# Fitting an antibody to a helix and loop of ARAP1

The surface this antibody Fv covers on human ARAP1 is a helical face and the loop that follows it, a patch where charged side chains surround a few hydrophobic ones. Every structure and binding effect described here is computed, and none is measured.

ARAP1 target: ASMGDTLSEQQLGDSDIPVIVYRCVDYITQCGLTSEGIYRKCGQTSKTQRLLESLRQDARSVHLKEGEQHVDDVSSALKRFLRDLPDGLFTRAQRLTWLEASEIEDEEEKVSRYRELLVRLPPVNRATVKALISHLYCVQCFSDTNQMNVHNLAIVFGPTLFQTDGQDYKAGRVVEDLINHYVVVF

Starting antibody: VH: QVQLQESGPGLVKPSQTLSLTCSFSGFSLSTYGVGVGWIRQPSGKGLEWLAHIYWDDDKYYNPSLKSRLTISKDTSKNQVSLKITSVTAADTAVYFCAHRSWYTGYFDYWGQGTLVTVSS VL: DIQMTQSTSSLSASVGDRVTITCRASQSIRSSLSWYQQKPGKAVKLLIYYASSLESGVPSRFSGSGSGTDYTLTISSLQQEDFATYFCHQDYRLPYTFGQGTKLEIK

The two are predicted to dock like this:
Amino acid sequence: ASMGDTLSEQQLGDSDIPVIVYRCVDYITQCGLTSEGIYRKCGQTSKTQRLLESLRQDARSVHLKEGEQHVDDVSSALKRFLRDLPDGLFTRAQRLTWLEASEIEDEEEKVSRYRELLVRLPPVNRATVKALISHLYCVQCFSDTNQMNVHNLAIVFGPTLFQTDGQDYKAGRVVEDLINHYVVVF
Amino acid sequence: QVQLQESGPGLVKPSQTLSLTCSFSGFSLSTYGVGVGWIRQPSGKGLEWLAHIYWDDDKYYNPSLKSRLTISKDTSKNQVSLKITSVTAADTAVYFCAHRSWYTGYFDYWGQGTLVTVSS
Amino acid sequence: DIQMTQSTSSLSASVGDRVTITCRASQSIRSSLSWYQQKPGKAVKLLIYYASSLESGVPSRFSGSGSGTDYTLTISSLQQEDFATYFCHQDYRLPYTFGQGTKLEIK
């Protein structure tokens, strides 16, 4: 069966995490944490498209095999899925509120505000944010090998998740804040 | 409905090239996600994956044999071919072809196999 | 490479017996394991995929279980047509590898 483009139209796994997100995150966790430039490097366009189309068609039927799928193709498929969400991961209705929260100067107040904003997200969006940020926290734990610290990941995922052209520093700051404060926010 | 049949030379002399053909029916390599692979079984030994090819001509080879293997397809004839260069007695085996899906990765339909003996 | 080990190469059993065949991977294969049946002169037949899912058309007396590195195939009540060689196979990581096989013989 054909899957739609919105997050809520995806096949869901345990804890309301879309299977397409879980498949990509799980594969990179198992095979890609030490890969230099993970998430910054682009995969091959044709391989990335093949994978993304297959996952959108029936994510449950796709079982990634080390050696057949390159980690950069998988990471690119995940980024493209997130970038192409019609309403975005943080939703267009709440986008500005999230970006404004990044400007809060008091650290405890900012963390409290992020917790409040997470509760307001639809359940699938909230579960997906938590799963993604948890994963990115693990990726930066290997930054001495993969060269992707929190700042580097924020540069990649800020525009991806907030669907900007990269000129809005607040998008990167939200991502960086969520990774840095993962334990207390989630 | 799905059937695969291997054909090969039976006997090949050392150092020559072994050519195998898999002819199949009940599916097509024009279908998205379809693949065909080759597995062999030397006498008294286990099964060894050799190579597989997908509908879009993407190809995968067992690293231990990669320099000697060439897999190819003829979609219009419903055939997949495998060539093994510079054969030795170690290449004596029953050779199977099998259907696989890019999505799932296991081999769900197999041919009956064809014996190839490498002997002077 | 991931090695697949079937510790028992031959197993004797009678019709009606419950038979268990085991397979161990040298590292976790995350349930990406299939079981195949091989009879002389016949095509190899897929029985179980993803460790525990029964292939369409395979009798319900066949079942699979396990995770991580340890997997089993069970035949709950052995039938005459079940005397064959059984192979496990991992499709988690290239190169894909098979166990050496367990021959199930009538006794």

Numbering runs sequentially along each chain. H: and L: mark heavy- and light-chain residues, while target residues have no prefix. Each design is built on the parent sequence, the best one so far.

At the start, heavy-chain aspartates face Lys47 and Arg50 on the helix, and the two chains share the loop from His63 to Glu68.

## Where the heavy chain meets the helix

The first design is H:D58E + H:S101G + H:Y103L. H:Asp58 forms salt bridges with Lys47 and Arg50, and H:Ser101 has no lasting contact. H:Tyr103 rests against Ser54 and Val62, with a backbone hydrogen bond to His63. The predicted effect is neutral, so the parent stays. Leucine reaches Leu51 and Gln69, but the antibody shifts and several Arg50 contacts disappear, perhaps cancelling any gain.

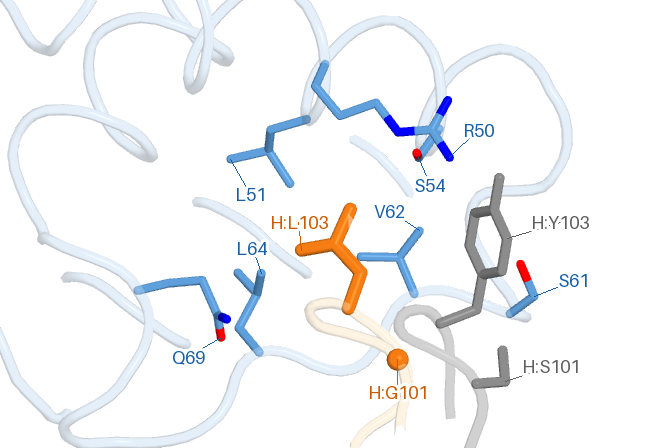
H:Y103L and H:S101G near Leu51, Val62 and Gln69, with old side chains gray, new ones orange and target residues blue. Throughout, dashed lines are the polar contacts of just the one model drawn; some don't hold up in repeat predictions, and the text doesn't count them.

Next, H:S101G + H:Y103F + L:S31D removes the hydroxyl from that tyrosine and replaces two serines without steady contacts. Here the predicted effect is negative. The antibody cannot be placed reliably, leaving no contacts to explain why.

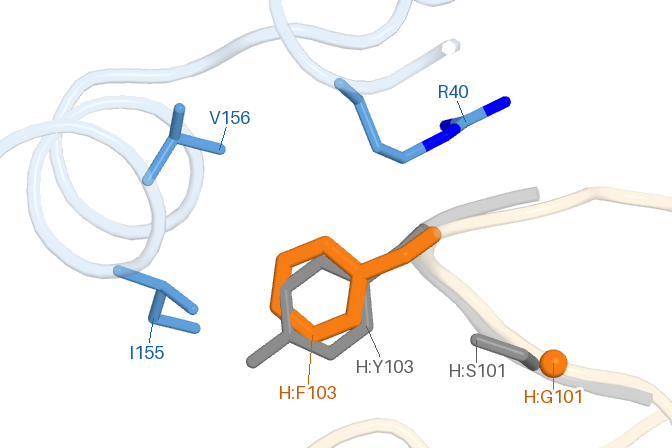
H:Y103F and H:S101G, parent superimposed, with Arg40, Ile155 and Val156.

## The light chain at Lys65

L:D91L replaces an aspartate that holds Lys65 through a salt bridge and a backbone hydrogen bond. The predicted effect is negative, and no dependable binding geometry emerges. Leucine cannot balance the lysine's charge, which likely accounts for the loss.

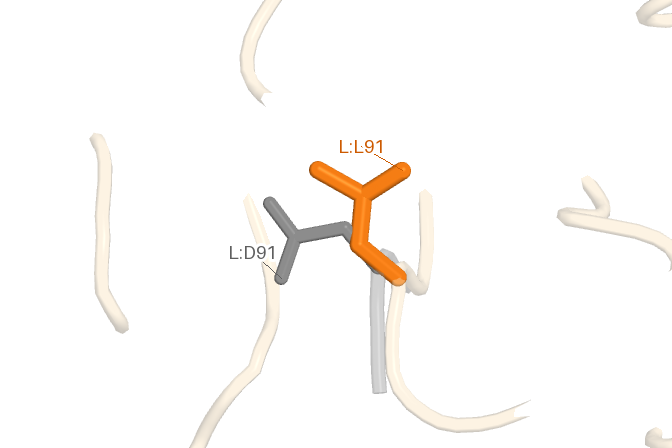
L:D91L, with no target residue near enough to draw.

## CDR-H3 between helix and loop

H:S101G + H:Y103F + H:T104K alters the noncontacting serine, the tyrosine on Ser54 and Val62, and a threonine whose backbone bonds to Lys65. With a neutral predicted effect, it is not kept. Phenylalanine adds Leu51, Leu64 and Gln69 to the tyrosine's contacts, while lysine only grazes the target. Losing the salt bridge from H:Asp58 to Arg50 may offset the extra packing.

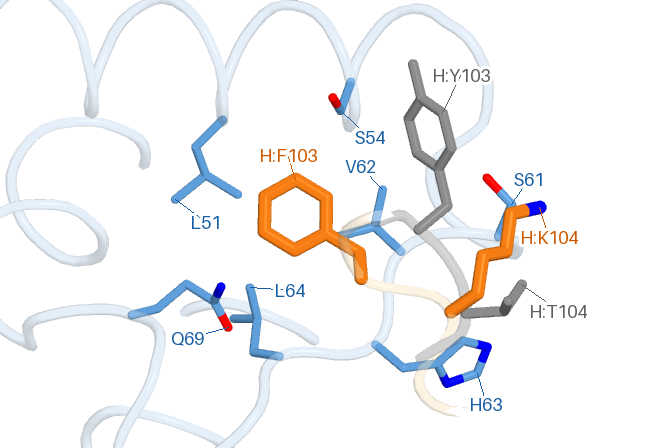
H:Y103F and H:T104K beside Leu51, Ser61, Val62 and Leu64.

H:S101G + H:Y103R pairs the same glycine with arginine in place of the ring on Ser54 and Val62. The predicted effect is positive, and this becomes the parent sequence. Arginine hydrogen-bonds to Ser54, Gln57 and Ser61 while still touching Val62. Its long stem and polar tip plausibly suit this polar rim, though the glycine's share cannot be separated.

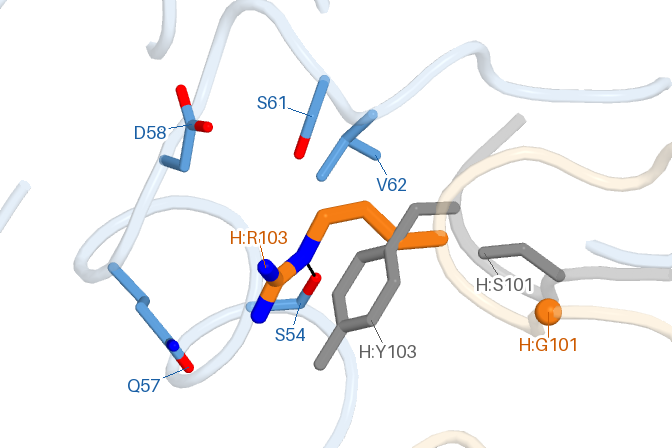
H:Y103R and H:S101G beside Ser54, Gln57, Ser61 and Val62.

H:G35A + H:R103L + L:S34N exchanges that hydrogen-bonding arginine and two residues with no stable target contact. This combination has a negative predicted effect. Leucine touches only Val62, and neighboring H:Trp102 loses Leu51 and Ser54, so polar bonds seem to be surrendered for little in return.

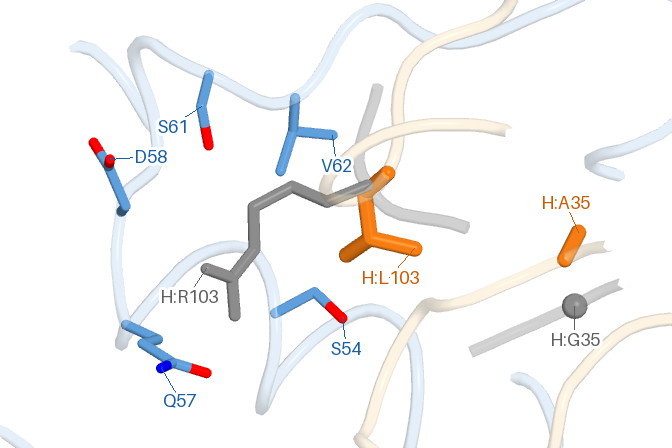
H:R103L and H:G35A, shown with Ser54, Gln57, Ser61 and Val62.

H:R103W changes only the arginine that bonds to Ser54, Gln57 and Ser61. The predicted effect is neutral, and arginine stays. Tryptophan keeps a bond to Ser54 and spreads over Leu51, Val62, Leu64 and Gln69, while H:Trp102 loses Leu51 and Ser54. The gains and losses appear to balance.

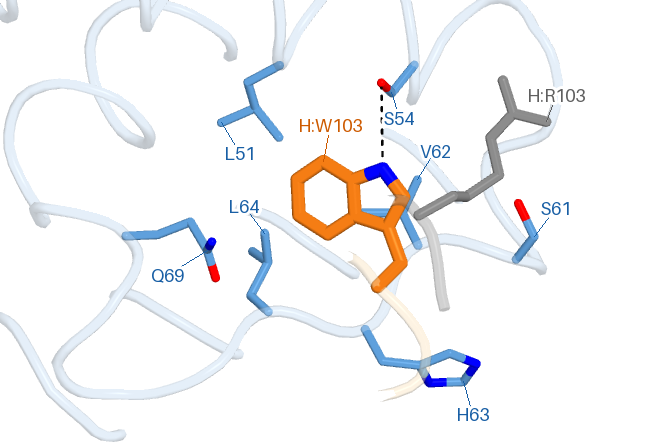
H:R103W among Leu51, Ser54, Val62, Leu64 and Gln69.

H:R103Y + L:S32Y replaces the same arginine and a serine that brushes Lys65. The predicted effect is strongly negative, with no trustworthy placement of the antibody. Lost arginine bonds, crowding near Lys65, or both could be responsible.

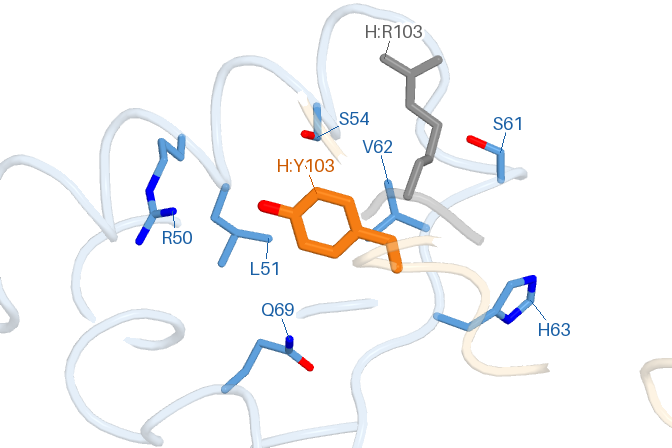
H:R103Y with Leu51, Ser54, Val62 and His63.

In H:T31R + H:R103F, a noncontacting threonine changes along with the arginine on the polar rim. A strongly negative predicted effect follows. The modelled complex is too uncertain for its contacts to supply a reason.

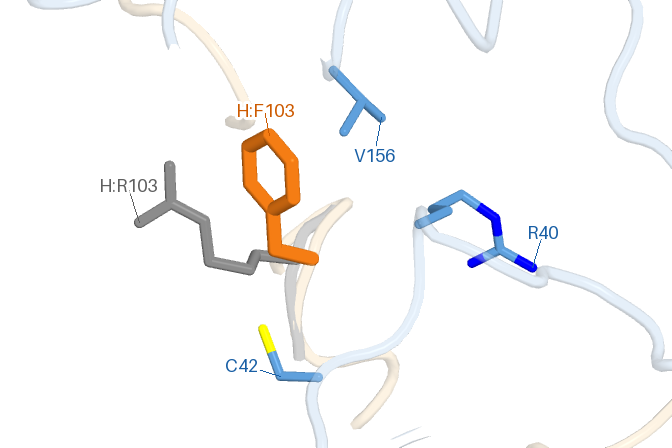
H:R103F, parent superimposed, with Arg40, Cys42 and Val156.

H:R103F alone removes the side chain bonded to Ser54, Gln57 and Ser61. Its predicted effect is negative. The antibody shifts, and phenylalanine lies against Ser54 and Val62 with a backbone bond to His63. Unlike arginine or tryptophan, its side chain cannot hydrogen-bond to Ser54, which may matter in this parent. The milder loss also suggests that H:T31R added harm in the previous design.

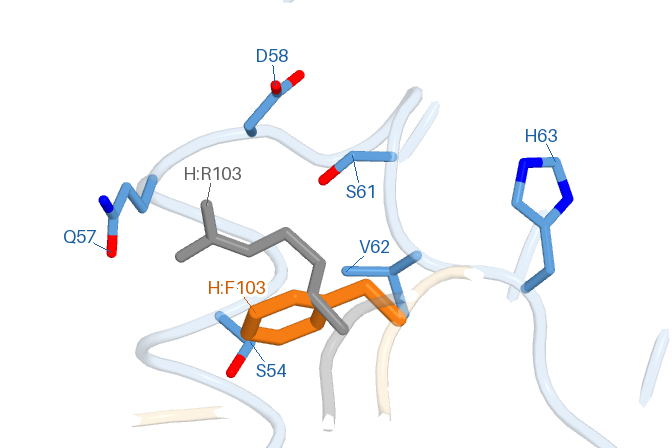
H:R103F beside Ser54, Gln57, Val62 and His63.

H:V34M + H:W102Y + H:R103L changes a valine with no steady contact, the tryptophan on Leu51 and Ser54, and the rim-facing arginine. The predicted effect is positive, and all three enter the parent sequence. H:Tyr102 leans on Arg50, while H:Leu103 nestles against Val62, Leu64 and Gln69 and restores the backbone bond to His63. Earlier leucine designs brought no gain beside H:Trp102, so a smaller neighbor may help it settle, though none of these substitutions is tested alone.

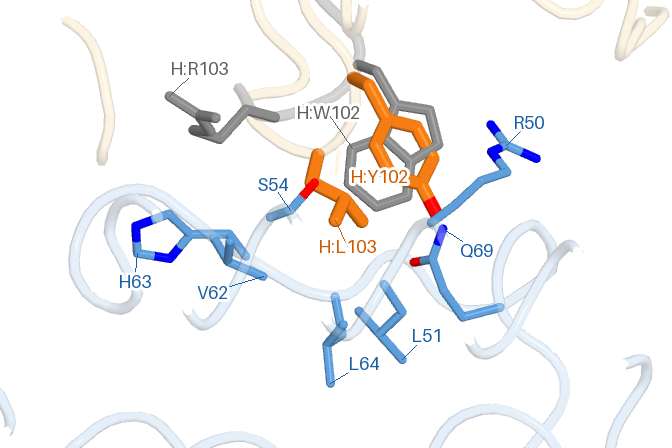
H:R103L and H:W102Y beside Arg50, Val62, Leu64 and Gln69.

## Behind the contact surface

L:S34N changes a serine that makes no persistent contact with ARAP1. The predicted effect is positive, and the substitution is carried forward. Asparagine makes no such contact either, so direct interactions do not explain the gain. This position usually lies near the junction of the two chains, where it might support CDR-H3.

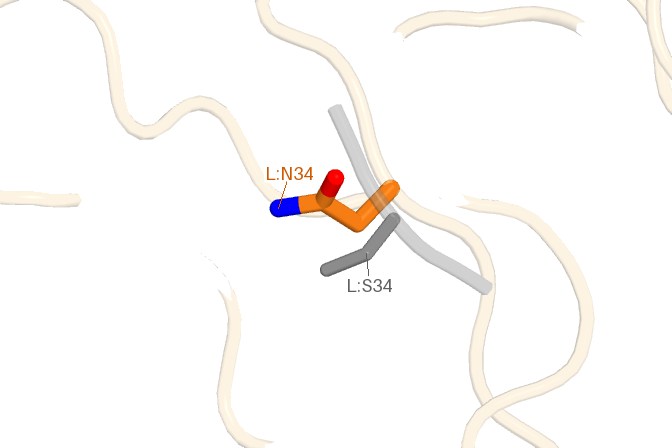
L:S34N, with no target residue within drawing range.

## The aromatic ring beside Arg50

H:N62S + H:Y102W + L:H89Q alters two noncontacting residues and the tyrosine, which now only skims Arg50, Leu51, Ser54 and Gln69. The predicted effect comes out neutral, leaving the parent unchanged. Tryptophan rests on Arg50 and L:Asp91 presses against Lys65, but H:Arg100 also approaches that lysine. Repulsion between the positive charges may cancel the added packing.

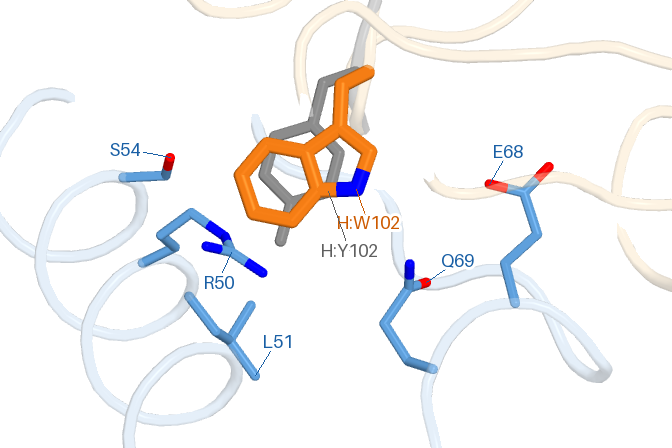
H:Y102W near Arg50, Leu51, Ser54 and Gln69.

H:M34V + H:Y102W reverts the noncontacting methionine and the lightly touching tyrosine. The predicted effect is probably negative, and the parent stands. Tryptophan contacts Arg50 and Leu51, which offers no evident reason for a loss. The result tentatively favors keeping methionine and tyrosine together.

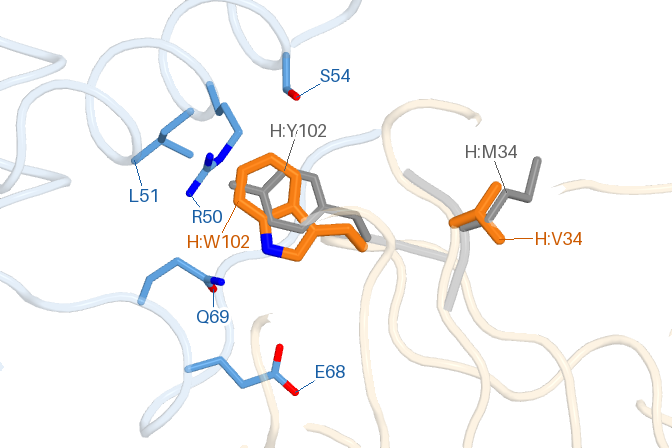
H:Y102W and H:M34V, shown with Arg50, Leu51 and Ser54.

H:H99R + H:Y102W replaces a histidine without steady target contact and the same tyrosine skimming the helix. This time the predicted effect is strongly negative. Tryptophan meets Lys47, Arg50 and Gln69, while H:Tyr32 loses its bond to Ser54 and gains one to the Ser46 backbone. The other designs restoring tryptophan fare less badly, so the new arginine, which has no steady target contact, may be distorting the loop.

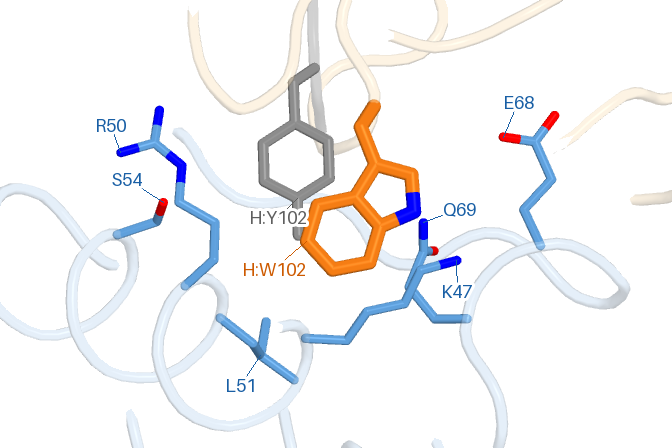
H:Y102W near Lys47, Arg50 and Gln69.

## The whole interface

The best design is the one produced by adding L:S34N alone. Relative to the start it carries H:V34M + H:S101G + H:W102Y + H:Y103L + L:S34N. Their combined predicted effect is strongly positive, with moderate confidence in the modelled interface.

Final antibody: VH: QVQLQESGPGLVKPSQTLSLTCSFSGFSLSTYGMGVGWIRQPSGKGLEWLAHIYWDDDKYYNPSLKSRLTISKDTSKNQVSLKITSVTAADTAVYFCAHRGYLTGYFDYWGQGTLVTVSS VL: DIQMTQSTSSLSASVGDRVTITCRASQSIRSSLNWYQQKPGKAVKLLIYYASSLESGVPSRFSGSGSGTDYTLTISSLQQEDFATYFCHQDYRLPYTFGQGTKLEIK

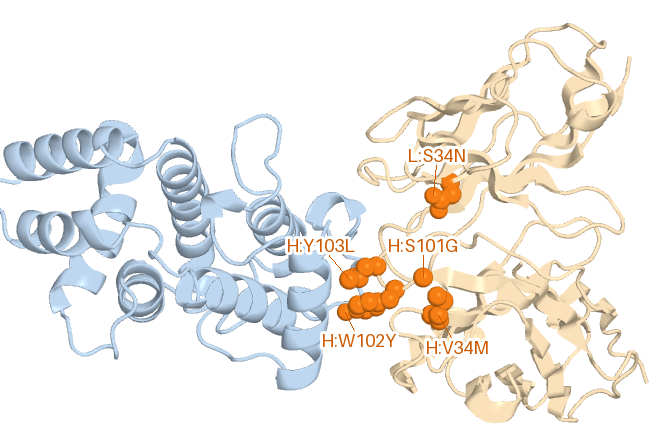
The final complex, with ARAP1 pale blue, the antibody pale orange and side chains that differ from the start as orange spheres.

The predictions favor a binder that matches this target's charges. Glu68 takes a salt bridge from H:Arg100 and hydrogen bonds from H:His52, H:Tyr54, H:Tyr60 and L:Tyr96. Acidic H:Asp56, H:Asp58 and L:Asp91 meet Arg50, Lys47 and Lys65 respectively, while L:Arg30 and L:Arg93 meet Asp26 and Glu66. Most of these positions are never varied, but the result at L:Asp91 argues against making it hydrophobic.

In CDR-H3, the favored side chains depend on their neighbors. Beside H:Trp102, position H:103 does best with arginine or tryptophan, both able to bond to Ser54. The best predicted arrangement instead has leucine against Leu51, Val62 and Gln69, accompanied by H:Gly101 and H:Tyr102, with H:Met34 and L:Asn34 behind. The predictions disfavor swapping H:Arg103 for phenylalanine, and especially the combinations that bring arginine to H:31 or H:99, or tyrosine to L:32.